# Tuning an antibody Fv against a DUF4258 protein

The target is a small protein from Pseudomonadota that contains DUF4258, a domain of unknown function. The sequence used here may be just one domain of the full protein.

Target sequence: MIRYDTHAEFQIVRRGIPLAWVEETLASPDETEVKDSKRSFLKCYTERGKMLRVVVRESDPRYVITAYFDRRKPCA

The binding site combines a helical stretch near the N-terminus with nearby strands and loops. The binder is an antibody Fv, with residues numbered sequentially along VH and VL instead of by an antibody numbering scheme.

Starting design: VH: EVQLQESGPGLVKPSQSLSLTCTVTGYSITSKAEWNWLRQLPGNKLEWMGYIDYLGITEYNPSLKRRISITRDTSKNQFFLQLNSVTTEDTATYYCARLRFVDGILMIYWGQGTSVTVSS VL: DIQMTQTTSSLSASLGDRVTISCRASQDINKKLNWYQQKPDGTVKLLIYYADKLFSGVPSRFSGSGSGTDYSLTISNLDQDDIATYFCQQARRDPVTFGGGTKLEIK

Structure prediction before any mutation:
Amino acid sequence: MIRYDTHAEFQIVRRGIPLAWVEETLASPDETEVKDSKRSFLKCYTERGKMLRVVVRESDPRYVITAYFDRRKPCA
Amino acid sequence: EVQLQESGPGLVKPSQSLSLTCTVTGYSITSKAEWNWLRQLPGNKLEWMGYIDYLGITEYNPSLKRRISITRDTSKNQFFLQLNSVTTEDTATYYCARLRFVDGILMIYWGQGTSVTVSS
Amino acid sequence: DIQMTQTTSSLSASLGDRVTISCRASQDINKKLNWYQQKPDGTVKLLIYYADKLFSGVPSRFSGSGSGTDYSLTISNLDQDDIATYFCQQARRDPVTFGGGTKLEIK
Repeated sequence: MIRYDTHAEFQIVRRGIPLAWVEETLASPDETEVKDSKRSFLKCYTERGKMLRVVVRESDPRYVITAYFDRRKPCA
Repeated sequence: EVQLQESGPGLVKPSQSLSLTCTVTGYSITSKAEWNWLRQLPGNKLEWMGYIDYLGITEYNPSLKRRISITRDTSKNQFFLQLNSVTTEDTATYYCARLRFVDGILMIYWGQGTSVTVSS
Repeated sequence: DIQMTQTTSSLSASLGDRVTISCRASQDINKKLNWYQQKPDGTVKLLIYYADKLFSGVPSRFSGSGSGTDYSLTISNLDQDDIATYFCQQARRDPVTFGGGTKLEIK
């Protein structure tokens, strides 16, 4: 079961990111990265032309810390 | 008690860059919050410019069309606004602000404001 | 973007009066609406959040109401300290947006 940090869920909704896209990115990412005890799942969304980055706790990848379209990571 | 204080030049020439500093005391900018820049244009027109959050992630108002950059220095507990290629239409009072979520409800805590005039 | 409209730009009233300031959103903002007071010196303070919740330390003579697209701020028993401009602000979607403000003057 996916859980959101309370701050993160509100930010994600405000950013206009469908929660379904967060779920899709966790389930079927195009890339993953690990940095600073956080794990990122990345997926290209052609509607936005950018990678959606979903950041989770490395120790608990069901816990979403934040999600955003990463301006520095174009769709590959 | 959390305090936010804007500083920077009050006068900037057209086509140059506007640079402002927000100095935060009483609260770490790495603690949960969004660290925002807002401005008040003539006619009481309040505009959200963007933020850098506690994770260092930035979001900008699309109206500023990548003229805007918000950065931070966590060791000085400061965050910064840079607005490139300014015109007289960027003349405004600039505020930094802490946006905080309490039970999913957004609250804005404003700095003091600093006046910036863009004039040749 | 969600447009916020305050149709009354200026309002004049007497001490002790009750006034209501209106704010309309261009789409449903699900009560994600704040009210701010800007004093003449430029100081801005939060009054009401989530449409109808009073922020800590704000006098109870301030109240908010509304849902959907239509919201209002009511100030009862007007005091000299209430001379200010009042702004609504939506927090439903980035970019956060503000109404044009309602300037309150007291005779």

Every structure and binding effect described here is a computed prediction, and none has been measured.

The target's helix presents Thr6, His7, Phe10, Gln11, Val13, Arg14 and Arg15. Its strands contribute Lys38, Ile65, Thr66 and Tyr68, and its loops add Asp5, Gly16 and Arg71. In the starting model, CDR-H1 and CDR-H3 face the helix, CDR-L3 meets Arg14, and CDR-H2 stretches from the helix across the strands to Arg71. Each mutant is made from the current lead, the best design so far, and is compared with it.

## The strands and the arginines

The first mutant combines VH L55F and I57L in CDR-H2. Leu55 rests against target Thr66, and Ile57 against Thr66 and Tyr68.

The pair ranks lower than the starting design. Phe55 reaches target Lys38 and Ile65 as well as Thr66, while Leu57 keeps only Tyr68. Elsewhere, VH Phe101 gains a backbone hydrogen bond to target His7, and VH Glu59 loses its salt bridge to Arg15. The reshaped side chains may seat the loop less well despite the ring's wider reach, but their effects cannot be separated.

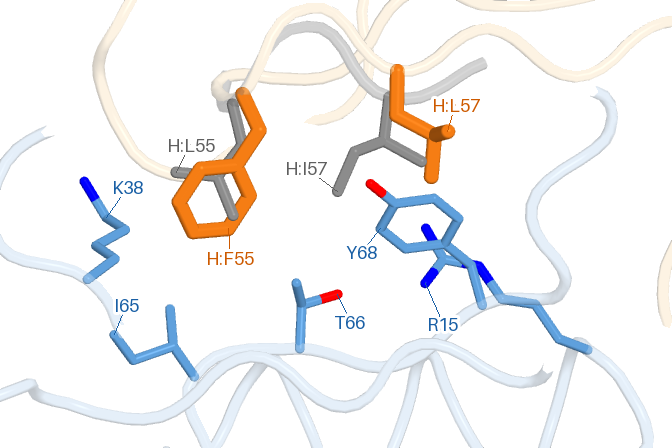
VH L55F and I57L near target Arg15, Lys38, Ile65, Thr66 and Tyr68, with old side chains in gray, new ones in orange and target residues in blue. Only one of the repeated predictions is pictured each time, with dashes for its possible hydrogen bonds; the discussion ignores those that don't recur across predictions.

Next come VH T58D and VL D94K. Thr58, in CDR-H2, hydrogen-bonds to target Arg71 through both backbone and side chain. Asp94, in CDR-L3, lies against target Arg14, forming a salt bridge and a backbone-to-backbone hydrogen bond.

This mutant also ranks lower. Asp58 keeps the backbone bond and forms salt bridges with target Arg71 and Arg72. Lys94 retains its packing and backbone bond but cannot pair with the positive Arg14, and VH Asp53 loses its salt bridge to Arg15. Placing a positive charge beside an arginine is a plausible cost, although the aspartate is not tested alone.

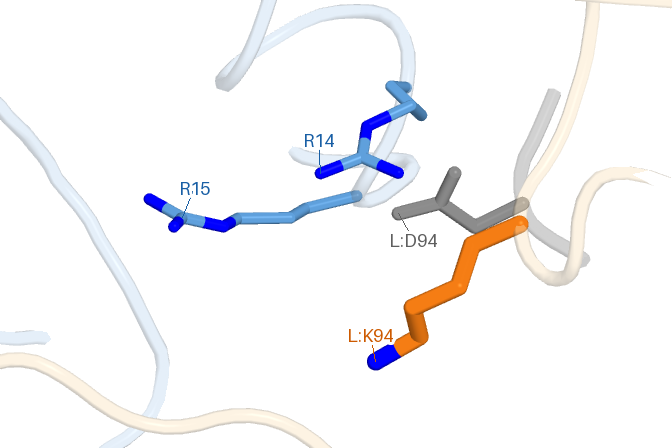
VL D94K beside target Arg14 and Arg15.

VL Y94 is the next substitution, made by the single mutation D94Y at the aspartate that holds target Arg14 through charge, packing and backbone.

The design ranks lower with tyrosine. The ring still leans on Arg14, but the salt bridge and the backbone hydrogen bond are gone. Both replacements at this position give up the negative charge, which suggests that packing alone is not enough here.

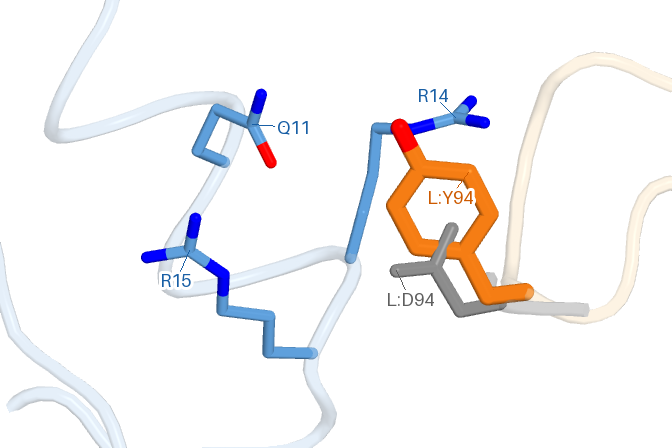
VL D94Y with target Gln11, Arg14 and Arg15.

## The face of the helix

VH Y51W and F101Y alter two aromatic residues. Tyr51, in CDR-H2, hydrogen-bonds to target Arg15, while Phe101, in CDR-H3, covers His7, Phe10 and Gln11.

The rank is essentially unchanged, so the starting design remains the current lead. Trp51 packs against Arg15 instead of hydrogen-bonding to it, and VH Glu59 loses its salt bridge there. Tyr101 preserves the old ring's contacts and adds a hydrogen bond to Arg14. Gains and losses may cancel, or each may matter little.

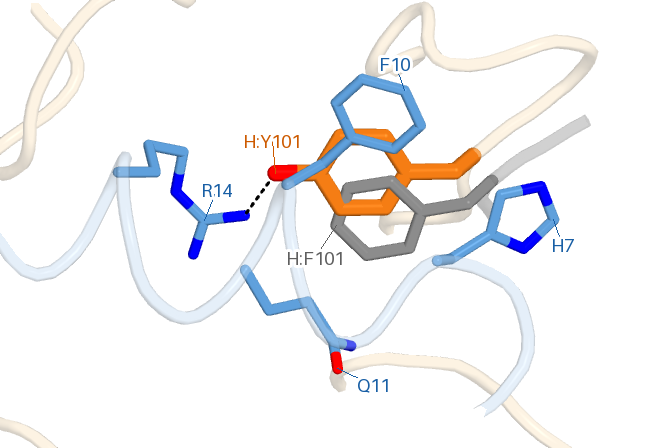
VH F101Y against target His7, Phe10, Gln11 and Arg14.

Another pair is VH Y54L and G104Y. Tyr54, in CDR-H2, lies against target His7, and Gly104, in CDR-H3, only grazes Phe10.

This mutant ranks far lower, and its binding pose is too uncertain for contacts to be read. Leucine removes an aromatic partner for the histidine, while tyrosine adds bulk and restricts the backbone where glycine left it free. Either could be responsible.

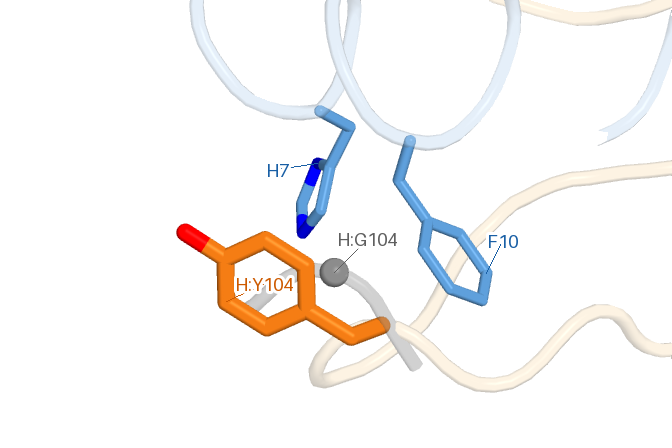
VH G104Y near target His7 and Phe10.

VH E59Q replaces a CDR-H2 glutamate that both packs against target Arg15 and forms a salt bridge with it.

The mutant ranks about level with the current lead and is not kept. Glutamine, nearly the same shape but uncharged, retains the packing without the salt bridge. That charge pair therefore seems dispensable, perhaps because VH Tyr51 and Asp53 also engage Arg15.

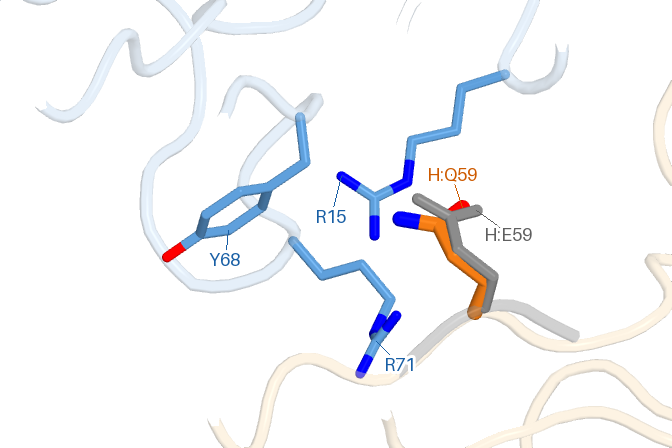
VH E59Q with target Arg15, Tyr68 and Arg71.

VH Y54R is then combined with L106N. Tyr54 is the ring against target His7, and Leu106, in CDR-H3, makes only glancing contact with Arg14.

Together they rank far lower. Arg54 forms a salt bridge with target Asp5 in place of the His7 packing, Asn106 touches Phe10, and VH Phe101 loses contact with Gln11. Both mutants lacking Tyr54 fare very badly, which suggests that its ring matters, though each carries a second mutation that could share the blame.

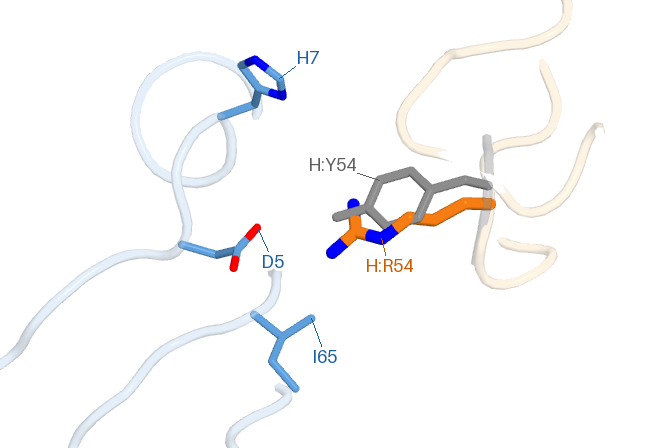
VH Y54R among target Asp5, His7 and Ile65.

## CDR-H3 and the rim of the site

VH I105S puts a small polar residue in place of a CDR-H3 isoleucine that has no consistent contact with the target.

The mutant ranks higher and becomes the current lead. Ser105 sits against target Arg14, and VL Arg93 gains a hydrogen bond to the backbone of Val13. Removing a bulky, branched side chain may let CDR-H3 and CDR-L3 settle more closely around this end of the helix.

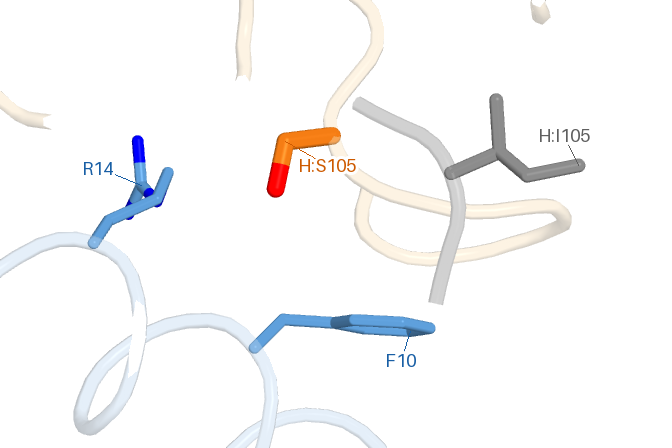
VH I105S near target Phe10 and Arg14, with the previous binder superimposed on the new pose.

In CDR-H1, VH K32E reverses the charge of a lysine that forms a salt bridge with target Asp5 and touches His7.

The rank hardly moves, and Lys32 stays. Glu32 sits close to the like-charged Asp5 but packs against Thr6 and His7. VH Leu106 picks up target Phe10, while VL Arg93 loses contact with Gly16. The added packing may offset the repulsion, or water may screen charges at this edge of the site.

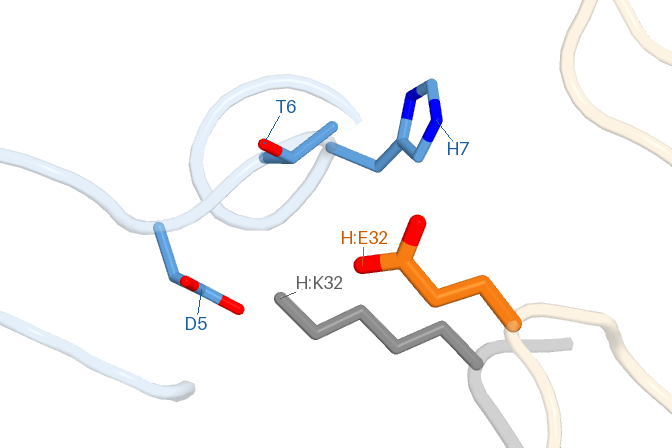
VH K32E beside target Asp5, Thr6 and His7.

VH F101L and VL A91L arrive together. In the current lead, Phe101 contacts target His7 and Gln11, while Ala91, in CDR-L3, just brushes Arg14.

The double mutant ranks higher, and both mutations are carried forward. Leu101 lies against target Thr6, His7 and Phe10, whereas Leu91 still hardly reaches Arg14. A compact, branched side chain may fit this part of the helix better than a flat ring. However, Leu91 could also help by supporting the antibody's loops, so neither earns the credit alone.

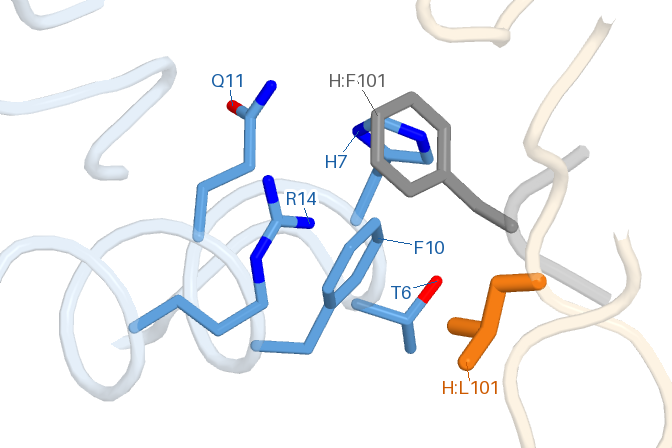
VH F101L with target Thr6, His7, Phe10, Gln11 and Arg14.

## Around Arg15, Phe10 and Tyr68

VH E59Y places an aromatic ring where the glutamate packs against target Arg15 and pairs with its charge.

The result ranks lower. Tyr59 contacts Arg15 and Tyr68 but forms no salt bridge. VH Tyr51 gains a hydrogen bond to target Arg14, while VH Leu101 loses Thr6. Since glutamine was tolerated in the earlier lead, the ring's bulk is a likelier cause than the missing charge.

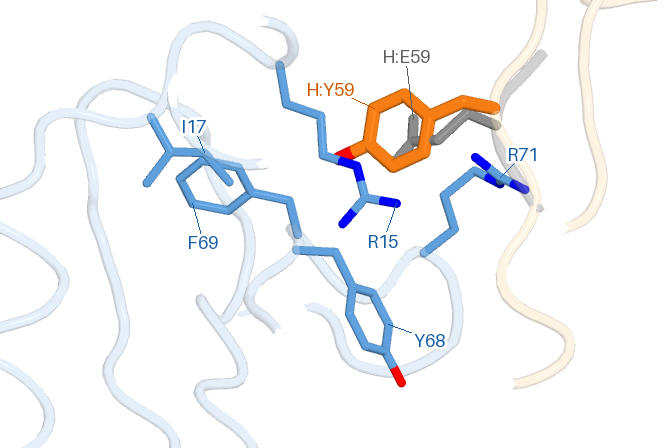
VH E59Y among target Arg15, Ile17, Tyr68, Phe69 and Arg71.

VH I108A shortens an isoleucine near the base of CDR-H3 that makes no lasting contact with the target.

With alanine the design ranks higher and takes over as the current lead. Ala108 has no steady contact either. VH Tyr51 gains a hydrogen bond to target Arg14, VH Glu59 keeps its salt bridge to Arg15 but loses the packing, and VH Leu101 loses Thr6. These shifts do not explain the gain, since similar ones accompany E59Y. An indirect effect on the loop's shape is possible.

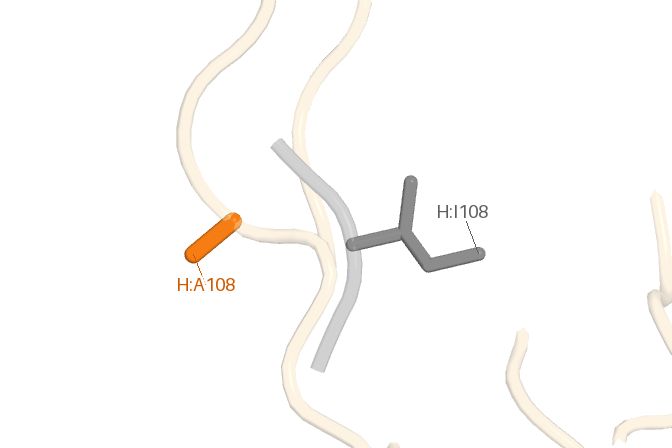
VH I108A, with no target residue close enough to be drawn.

VH L101M exchanges the leucine, now resting on target His7 and Phe10, for a longer, unbranched hydrophobic residue.

Methionine ranks lower. It keeps Phe10 but lets go of His7, and VH Tyr51 loses its hydrogen bond to Arg14. VH Glu59 regains its packing against Arg15, and VH Leu106 touches Phe10. Phenylalanine, tyrosine and leucine all reach His7 from this position, so losing that contact is a reasonable explanation.

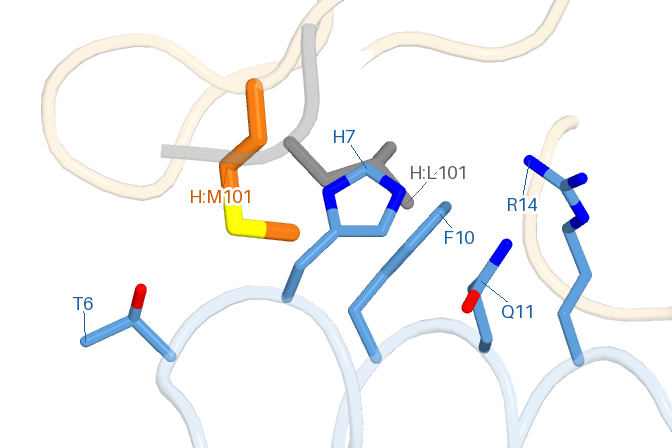
VH L101M with target Thr6, His7, Phe10, Gln11 and Arg14.

VH I57V is paired with G104K. Ile57 spans target Thr66 and Tyr68, and Gly104 lies at the edge of Phe10.

This combination ranks lower. Val57 reaches only Tyr68, Lys104 finds no stable partner on the target, and VH Glu59 again packs against Arg15. The cost could come from thinner coverage of the strand or from giving up the glycine.

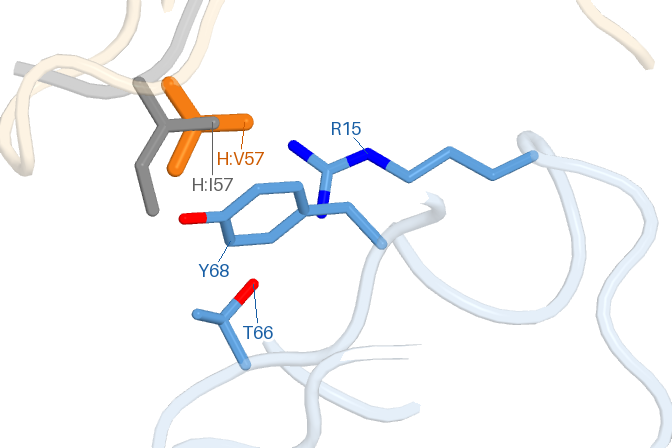
VH I57V, from the double mutant, near target Arg15, Thr66 and Tyr68.

VH I57V is also made alone, removing a carbon from the side chain that spans target Thr66 and Tyr68.

It ranks on a par with the current lead, which is retained. Val57 again touches only Tyr68, so the Thr66 contact from this position appears expendable. That points to G104K as the likely liability in the preceding pair. The contacts offer no clear reason, but the loop may need glycine's flexibility or small size.

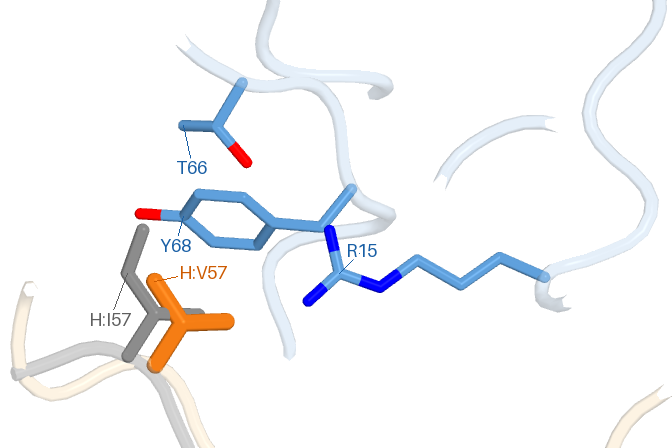
VH I57V as a single mutation, near target Arg15, Thr66 and Tyr68.

## What the target asks of a binder

The best design carries VH F101L, I105S and I108A together with VL A91L. It ranks far higher than the starting design, and its interface is predicted with confidence.

Final design: VH: EVQLQESGPGLVKPSQSLSLTCTVTGYSITSKAEWNWLRQLPGNKLEWMGYIDYLGITEYNPSLKRRISITRDTSKNQFFLQLNSVTTEDTATYYCARLRLVDGSLMAYWGQGTSVTVSS VL: DIQMTQTTSSLSASLGDRVTISCRASQDINKKLNWYQQKPDGTVKLLIYYADKLFSGVPSRFSGSGSGTDYSLTISNLDQDDIATYFCQQLRRDPVTFGGGTKLEIK

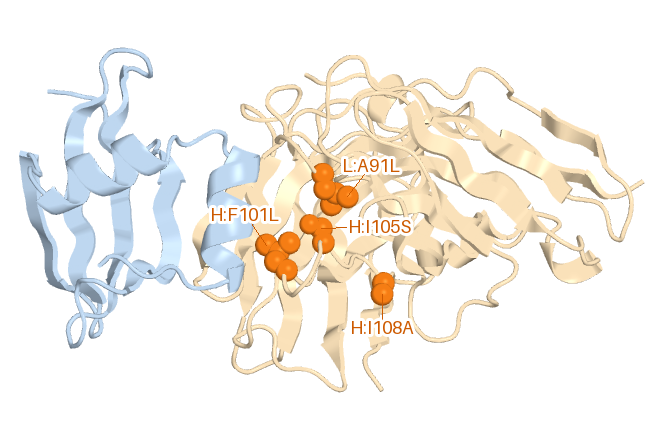
The final complex, with the target in pale blue, the binder in pale orange and the side chains that differ from the start as orange spheres.

The predictions favor a polar network around the target's Gln11, Arg14 and Arg15. VL Asp94 and VH Glu34 supply negative charges to Arg14, VH Tyr51 hydrogen-bonds to both arginines, and VH Glu34 and Asp53 bond to Gln11. Of the two acids at Arg14, only Asp94 is varied, and neither mutant matches it. VL Arg93 adds a hydrogen bond to the backbone of target Val13.

On the rest of the helix, the models favor hydrophobic cover: leucine rather than methionine at VH 101 over His7 and Phe10, and probably the ring of VH Tyr54 against His7. Along the strands, VH Leu55 and either isoleucine or valine at VH 57 suffice, with VH Thr58 and Tyr60 holding target Arg71. The salt bridges from VH Lys32 and Glu59 appear less important.

In CDR-H3, the predictions favor small residues, with serine at VH 105, alanine at 108 and probably glycine at 104. They argue against large side chains at VH 104, a bulky ring at VH 59, and giving up VH Tyr54 or the negative charge at VL 94.